Student: A loop phenylalanine beside a proline marks this site on the transcription elongation factor Spt5.

The target sequence is MESSSESGGTGTKRVRALPKYVILRTTAGQEVNVALMLEASSQALKSKGIYSIIVPPEIKGYIIIETEGLHIVHRVARDIKHVKGKAMGSLRPDEVERLIKVKPPIEELRPGDIVEIISGPFKGLKASVISVDTQKNLVTLNILEASFKMEATIPADNVRLYKRR

The starting minibinder is GFADLDPRTATAEDVARAARELEPSVPPEEVRIEVEELPPVNGRRRFLVRFKRRGRTVEARLEFPAQ

Folding the sequences together gives this model.
């Protein structure tokens, strides 16, 4: 039977062995290299408790580590180049699934979509998408709730999709 | 806000003051607001408004209604 059962069902009868998912920041573009160096360092130190290393497909500058504890990651990562700071967080499995699944990227915004502006001077307003510049990460919007004709160009991370049209 | 501006007499300074009111909770020193009047279209006055904060720029084009 699988040892993943909840209560006392582990192979060693220890309950504190449940893995955690933590985030380690890296230099953008070095995620795979850091992952390989972490694996090599773990083997060289004969370290236990690192179960998997995940490089999310759509997020740069971070990797996710399945581990028994943050202290293990800090020890294994101590001398690895391109690691930026200490590992942080404790992600739930559902949060990890969202990070590793291919999300609709911001470039899936299309002209005619209705968005809500979630940051900046137009926060809280609805707008229709006129155009998207995926290279500069900008979206040009027609502000729907303005008393004047108003077009705004804002960072794409300041909007969220409200209604597909 | 912008609705209170007189389309015939508003200056870039008036537009900037109205723009500042869009984020009243942001300290004035954290945002720079730049306003430029653009050539009119069909007799309608237009302004370009830029909100610069922490290295990011939000840009808006405001077109007054016809009088």
């Amino acid at each position: 039977m699988e040892s993943s059962s909840e209560s006392g069902g582990t192979g060693t009868k220890r309950v504190r062995a449940l893995p955690k998912y933590v985030i380690l920041r890296t230099t953008a573009g070095q995620e795979v290299n850091v992952a390989l160096m972490l694996e090599a360092s773990s083997q060289a130190l004969k370290s236990k408790g690192i179960y998997s290393i995940i490089v999310p497909p759509e997020i740069k500058g971070y990797i996710i580590i399945e581990t028994e504890g943050l202290h293990i990651v800090h020890r294994v990562a101590r001398d690895i180049k391109h690691v930026k700071g200490k590992a942080m967080g404790s992600l739930r499995p559902d949060e990890v699934e969202r990070l590793i699944k291919v999300k609709p990227p911001i470039e899936e915004l299309r002209p005619g979509d209705i968005v809500e502006i979630i940051s900046g001077p137009f926060k809280g307003l609805k707008a229709s998408v006129i155009s998207v510049d995926t290279q500069k990460n900008l979206v040009t919007l027609n502000i729907l709730e303005a008393s004047f004709k108003m077009e705004a160009t804002i960072p794409a991370d300041n909007v969220r999709l409200y209604k597909r049209r | 806000g912008f609705a209170d501006l007189d389309p015939r007499t508003a200056t870039a300074e008036d537009v900037a003051r109205a723009a500042r009111e869009l984020e009243p909770s942001v300290p004035p020193e954290e945002v720079r607001i730049e306003v430029e009047e653009l050539p009119p279209v069909n007799g309608r006055r237009r302004f370009l408004v830029r909100f610069k904060r922490r290295g990011r720029t939000v840009e808006a084009r405001l077109e007054f209604p016809a009088q």

Tutor: All structures and binding effects here are computed, not measured. Each mutant alters the template, the best binder so far. Residues numbered above 100 belong to the target.

Student: Take phenylalanine 51 to tryptophan, arginine 61 to isoleucine and glutamate 63 to histidine. Phe51, in strand 2, touches Pro121 and Phe122; the others, in strand 3, pair backbones with Glu151 and Lys149. Is binding up, down or flat?

Tutor: Far down, in the prediction. No reliable pose emerges, and the three effects cannot be separated.

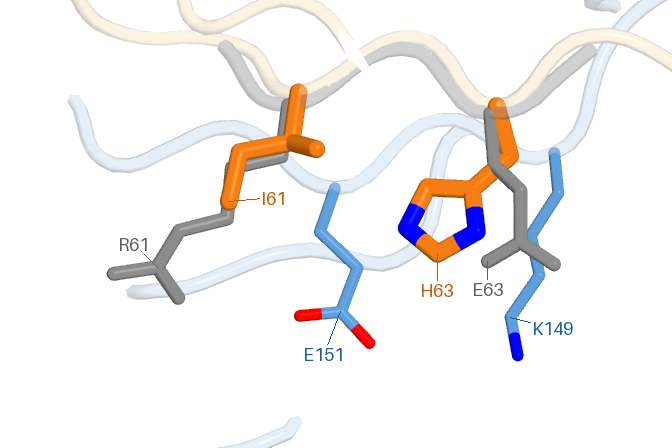
Glutamate 63 to histidine and arginine 61 to isoleucine on the template's pose, with old side chains gray, new ones orange, and target Lys149 and Glu151 blue. Each close-up shows one of several predicted models, with close polar atoms joined by dashes; the text goes by what most predictions agree on, which may be fewer bonds.

Student: Arg56 touches Pro155 and forms a salt bridge with Asp157; Ala60 meets Phe122, Met150 and Ala152. Will arginine 56 to glutamate, alanine 60 to methionine and phenylalanine 51 to tryptophan engage the target more strongly?

Tutor: No, less strongly, as modelled. Glu56 hydrogen-bonds to Asn158, while Trp51 loses Phe122 and Met60 loses Met150, perhaps through crowding.

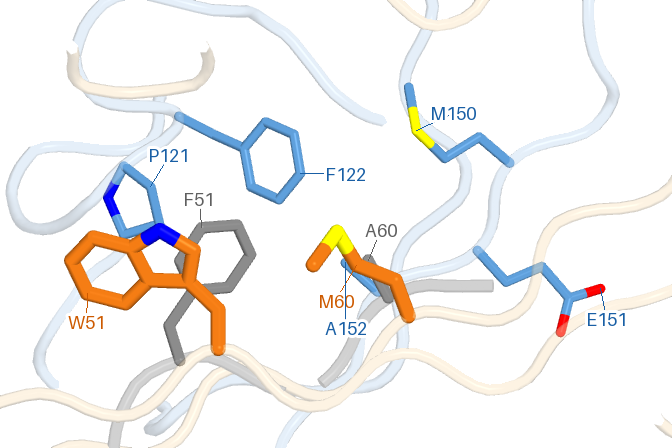
Alanine 60 to methionine and phenylalanine 51 to tryptophan, with target Pro121, Phe122 and Met150.

Student: Glu23, in a loop, rests against Gly120 and Pro121. Tighter or looser after glutamate 23 to arginine, alanine 60 to leucine and arginine 61 to glutamine?

Tutor: Much looser, by prediction. The binder has no dependable placement, and no single substitution can be blamed.

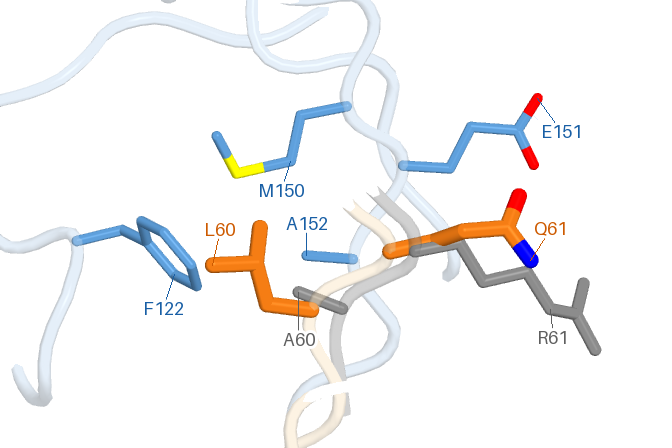
Alanine 60 to leucine and arginine 61 to glutamine on the template's pose, with target Phe122 and Glu151.

Student: How does glutamate 23 to methionine alone, at that Gly120 and Pro121 contact, rate for affinity?

Tutor: Strongly negative, the prediction says. The pose becomes uncertain, suggesting that similar length cannot replace the carboxylate.

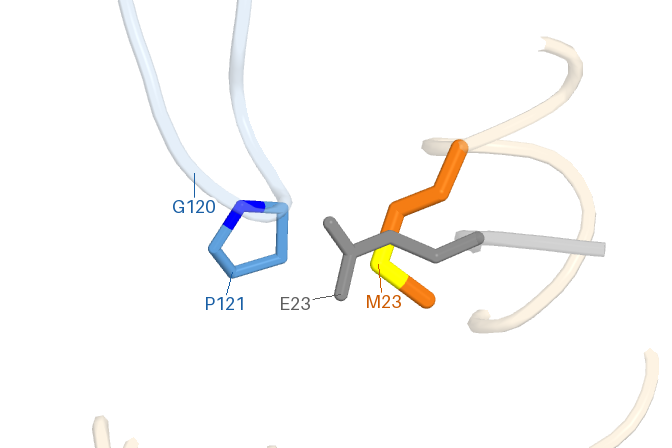
Glutamate 23 to methionine, with target Gly120 and Pro121.

Student: Does arginine 61 to isoleucine alone, opposite Glu151, bind more tightly or more loosely than the template?

Tutor: Far more loosely, as computed, with no convincing pose. Isoleucine can make the same backbone bond, so the side chain probably matters too.

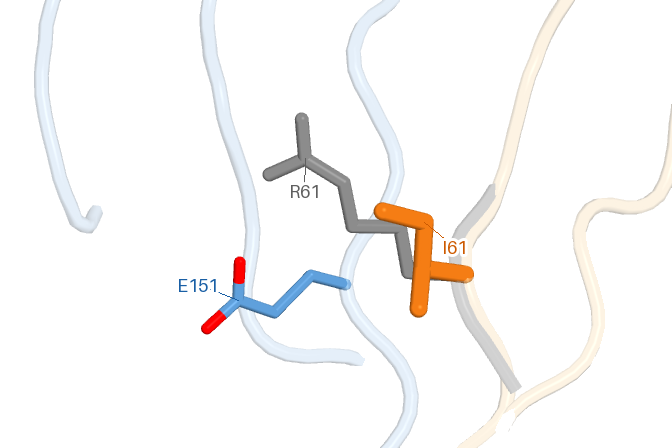
Arginine 61 to isoleucine, with target Glu151.

Student: Is glutamate 23 to phenylalanine, beside Gly120 and Pro121, a gain-of-binding mutant?

Tutor: No, predicted binding falls sharply, and no trustworthy pose remains. Rings can stack on proline, but that apparently cannot compensate for losing glutamate.

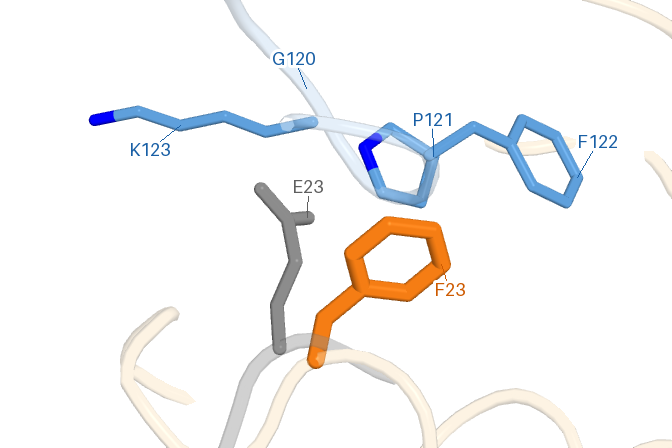
Glutamate 23 to phenylalanine on the template's pose, with target Pro121 and Lys123.

Student: Arginine 56 to glutamate alone reverses the charge facing Asp157. Up, down or flat?

Tutor: Flat, in the prediction, so the template stays. Glu56 keeps the Pro155 contact and hydrogen-bonds to Asn158, which may offset the lost salt bridge.

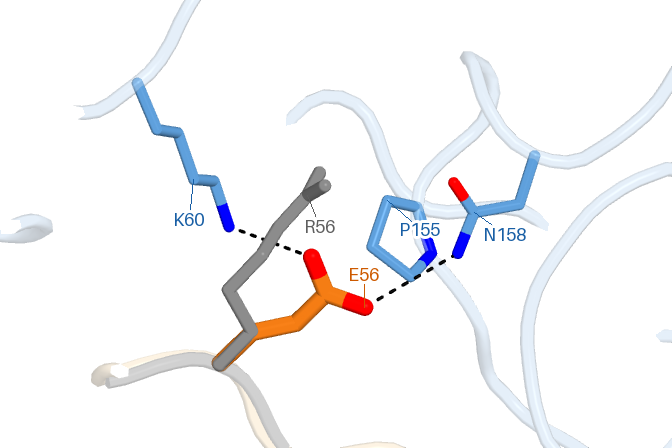
Arginine 56 to glutamate, the old binder overlaid on the new pose, with target Lys60, Pro155 and Asn158.

Student: Val58, in strand 3, touches Pro121, Phe122 and Ile154. Will valine 58 to tryptophan engage the target more strongly?

Tutor: Yes, more strongly, as modelled, and this becomes the template. Trp58 spans Gly120, Pro121, Ile154 and Pro155 and hydrogen-bonds to Asn158. Its broad ring probably helps by bridging the target's loop and strand.

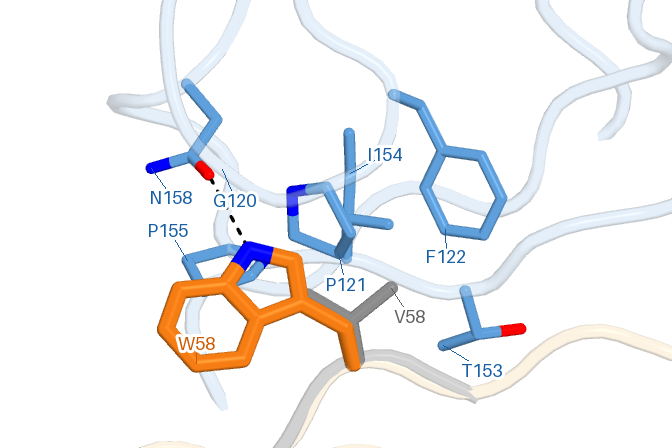
Valine 58 to tryptophan, with target Pro121, Ile154, Pro155 and Asn158.

Student: Glu63 lies against Lys149 and pairs with its backbone. Tighter or looser after glutamate 63 to histidine?

Tutor: Much looser, by prediction. Both contacts persist, so they don't explain it; lost attraction to the positive lysine might.

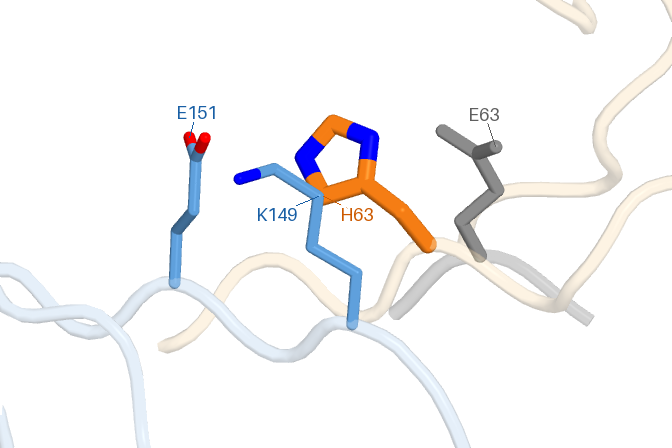
Glutamate 63 to histidine, with target Lys149 and Glu151.

Student: Rate glutamate 23 to leucine, arginine 56 to alanine and alanine 60 to leucine together. The old contacts include Pro121, Asp157 and Phe122, respectively.

Tutor: Strongly negative for predicted affinity. Without a credible pose, the cause stays unresolved.

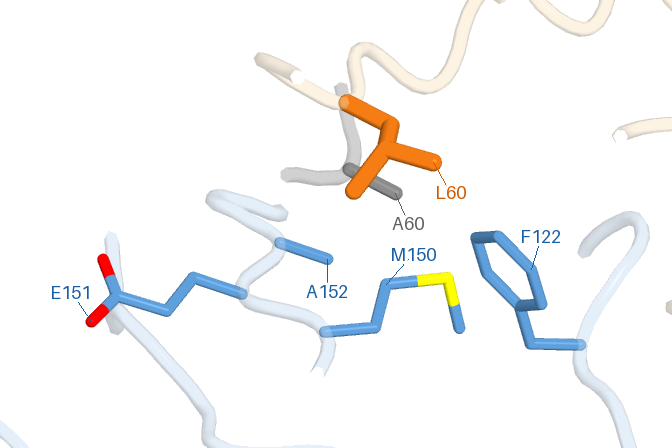
Alanine 60 to leucine, with target Phe122 and Met150.

Student: Ala60 sits against Phe122 and Met150. Does alanine 60 to methionine alone bind more tightly or more loosely?

Tutor: More loosely, as computed. Methionine touches the same two residues, so it may be adding bulk where there is little room.

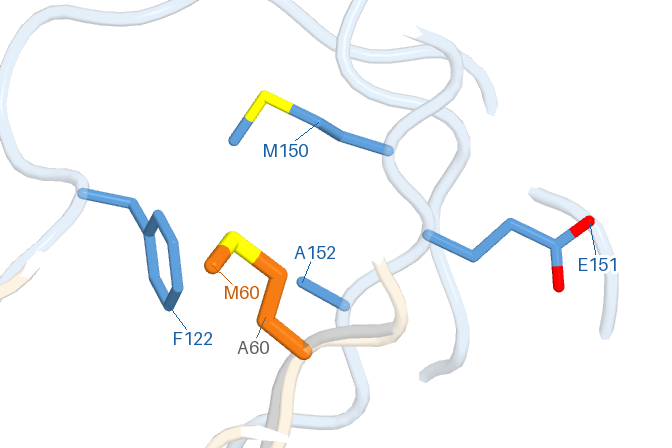
Alanine 60 to methionine, with target Phe122 and Met150.

Student: Phe64, in a loop, leans on Phe148. Does phenylalanine 64 to leucine gain binding?

Tutor: No, it is predicted to lose binding. Leu64 makes no lasting contact, Leu62 leaves Met150, and Pro65 leaves Phe148. The aromatic pairing probably anchors this end.

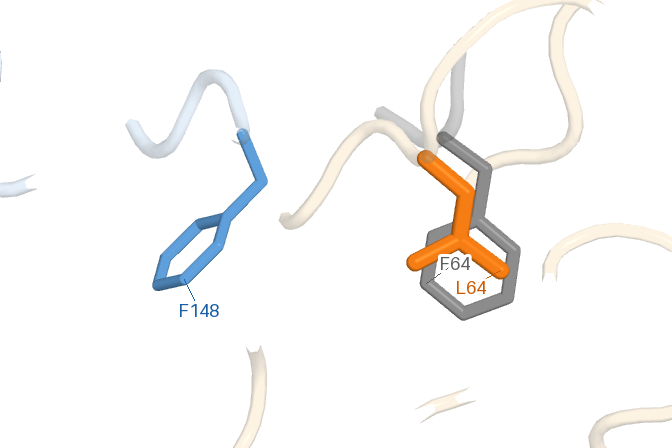
Phenylalanine 64 to leucine, with target Phe148.

Student: Up, down or flat for arginine 56 to alanine alone, at the Pro155 and Asp157 contact?

Tutor: Far down, in the prediction. Ala56 holds neither, and Trp58 loses its hydrogen bond, though it touches Asn158 and Ser119. Since the earlier template tolerates glutamate, polar reach may matter more than charge.

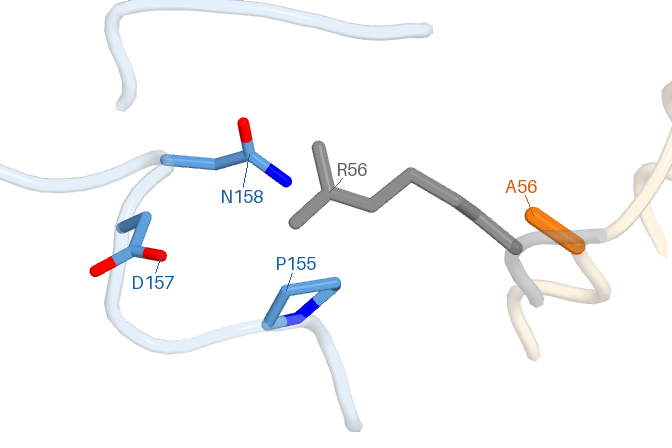
Arginine 56 to alanine, with target Pro155, Asp157 and Asn158.

Student: Ala16, in helix 1, has no regular target contact. Will alanine 16 to arginine strengthen engagement?

Tutor: Yes, as modelled, and it joins the template. Arg16 also stays clear of the target, while Trp58 loses Gly120 and Pro65 loses Phe148. The contacts don't explain this gain.

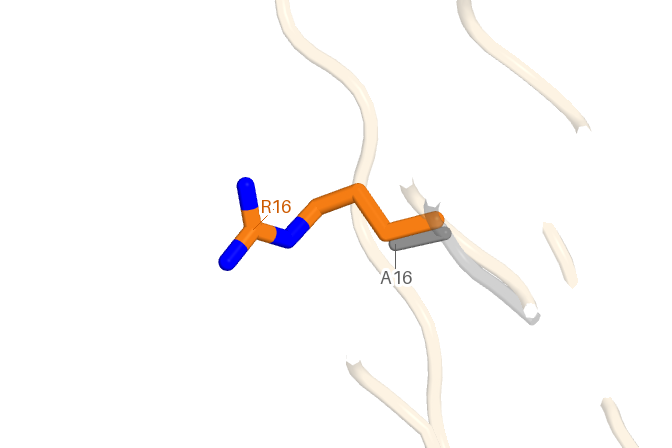
Alanine 16 to arginine, with no target residue near enough to draw.

Student: Loop residue Phe2 touches Phe148 and Met150, helical Leu22 touches Pro121 and Phe122, and Thr57 in strand 3 grazes Thr153 and Pro155. Tighter or looser after phenylalanine 2 to leucine, leucine 22 to glutamine and threonine 57 to valine?

Tutor: Tighter, by prediction, and all three carry forward. Leu2 keeps Met150, Gln22 hydrogen-bonds to Pro121's backbone, and Val57 remains peripheral. Ala3 now meets Ala146, while Leu5 and Pro7 reach Phe148. The added bond and broader packing may both help, but no substitution earns individual credit.

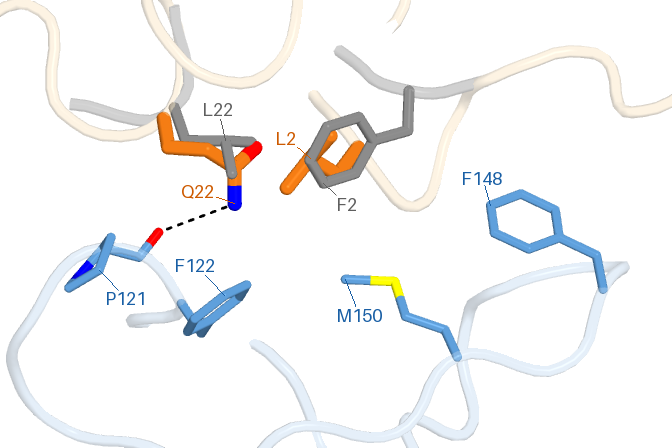
Phenylalanine 2 to leucine and leucine 22 to glutamine, with target Pro121, Phe122, Phe148 and Met150.

Student: Glu59 pairs backbones with Thr153. Is glutamate 59 to glutamine positive, negative or null?

Tutor: Null for computed affinity, so Glu59 stays. The backbone bond survives, probably indifferent to this charge, and Arg61 gains a salt bridge with Glu151 without evident benefit.

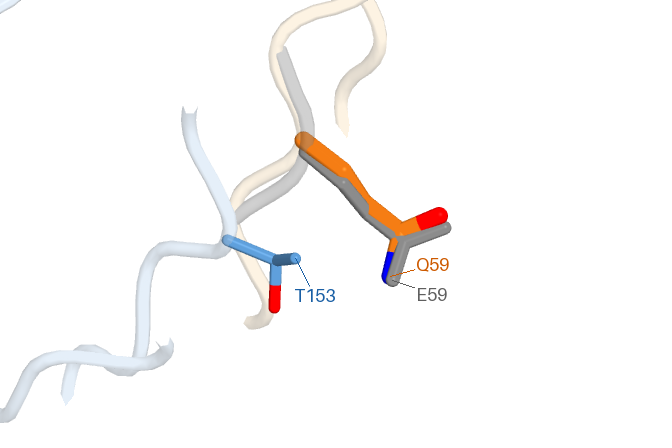
Glutamate 59 to glutamine, with target Thr153.

Student: Does glutamate 23 to arginine alone, against Gly120 and Pro121, bind more tightly or more loosely?

Tutor: Far more loosely, as modelled. Arg23 bonds to Gly120's backbone but sits near Lys123. The pose shifts, Gln22 loses its hydrogen bond, and Phe51 leaves Phe122. A preference for negative charge near that lysine would fit every replacement here.

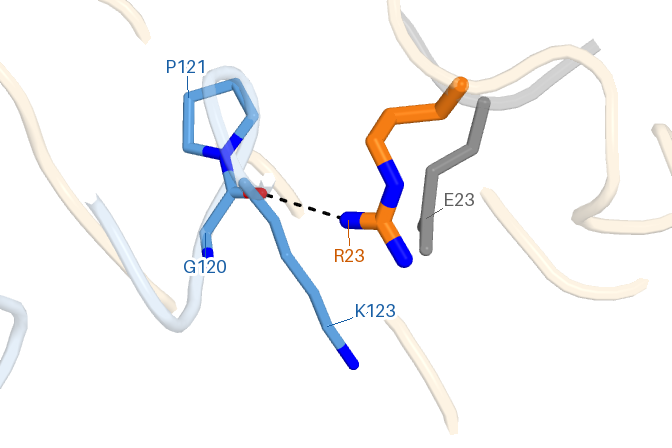
Glutamate 23 to arginine, the old binder overlaid on the new pose, with target Gly120, Pro121 and Lys123.

Student: Is arginine 61 to methionine, at the Glu151 backbone pairing, a gain-of-binding mutant?

Tutor: No, predicted binding drops steeply. The binder shifts, pairing Met61 with Thr153, and Glu23 leaves Pro121. Positive charge near Glu151 may keep the strands aligned.

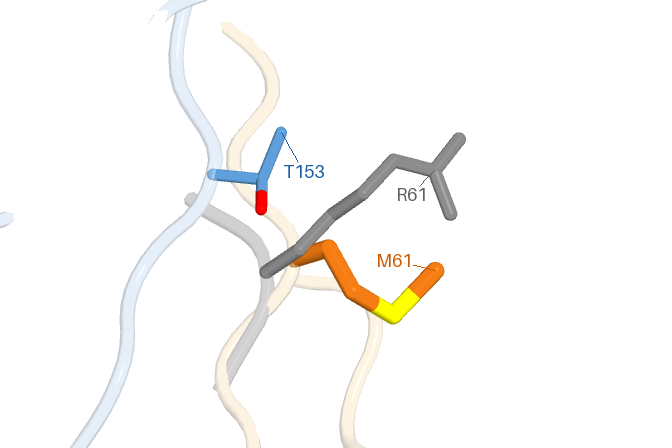
Arginine 61 to methionine, the old binder overlaid on the new pose, with target Thr153.

Student: And arginine 61 to lysine, opposite that same Glu151: up, down or flat?

Tutor: Flat, in the prediction, so Arg61 stays. Lysine preserves the backbone pairing, supporting the inference that positive charge matters here.

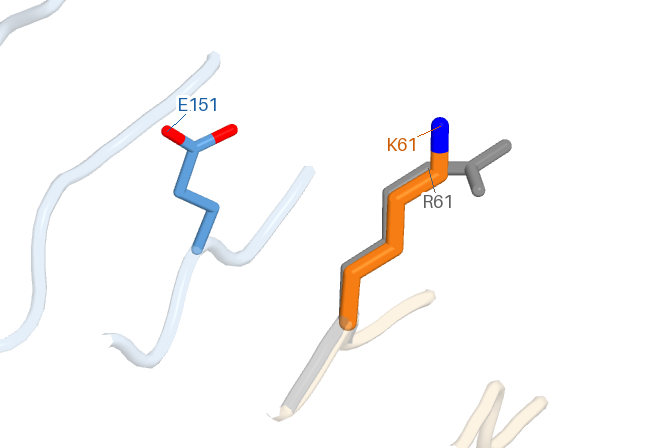
Arginine 61 to lysine, with target Glu151.

Student: Which design is best overall?

Tutor: The template carrying Leu2, Arg16, Gln22, Val57 and Trp58. It is predicted to bind far better than the start, with a confidently modelled interface.

Its sequence is GLADLDPRTATAEDVRRAAREQEPSVPPEEVRIEVEELPPVNGRRRFLVRFKRRGRVWEARLEFPAQ

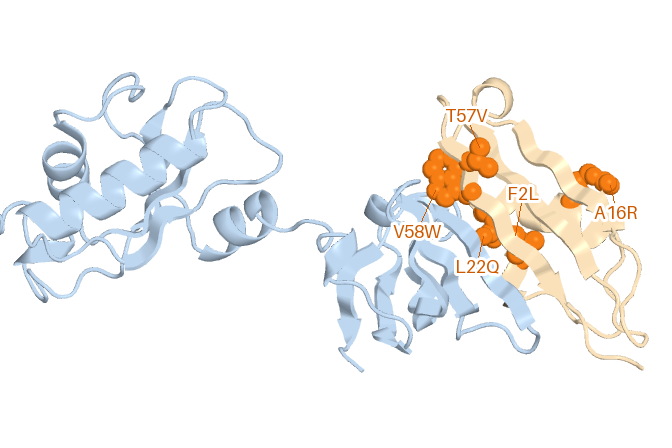
The final complex, target pale blue and binder pale orange, with side chains that differ from the start as orange spheres.

Student: What does this target want from a binder?

Tutor: The predictions favor a strand whose positions 59, 61 and 63 pair backbones with the target's Thr153, Glu151 and Lys149. Side chains count too: glutamate or glutamine at 59, arginine or lysine at 61, and glutamate at 63. That strand does best with a long polar residue at 56, tryptophan at 58 and a small alanine at 60.

Around it, they favor Glu23 and Phe51 against the target's Pro121 loop, and Leu62 and an aromatic Phe64 against Phe148. Leu2, Gln22 and Val57 are supported only as a group, and Arg16 helps for unclear reasons. They argue against replacing Glu23, shortening 56 to alanine, enlarging 60, making 61 hydrophobic, or putting histidine at 63 or leucine at 64.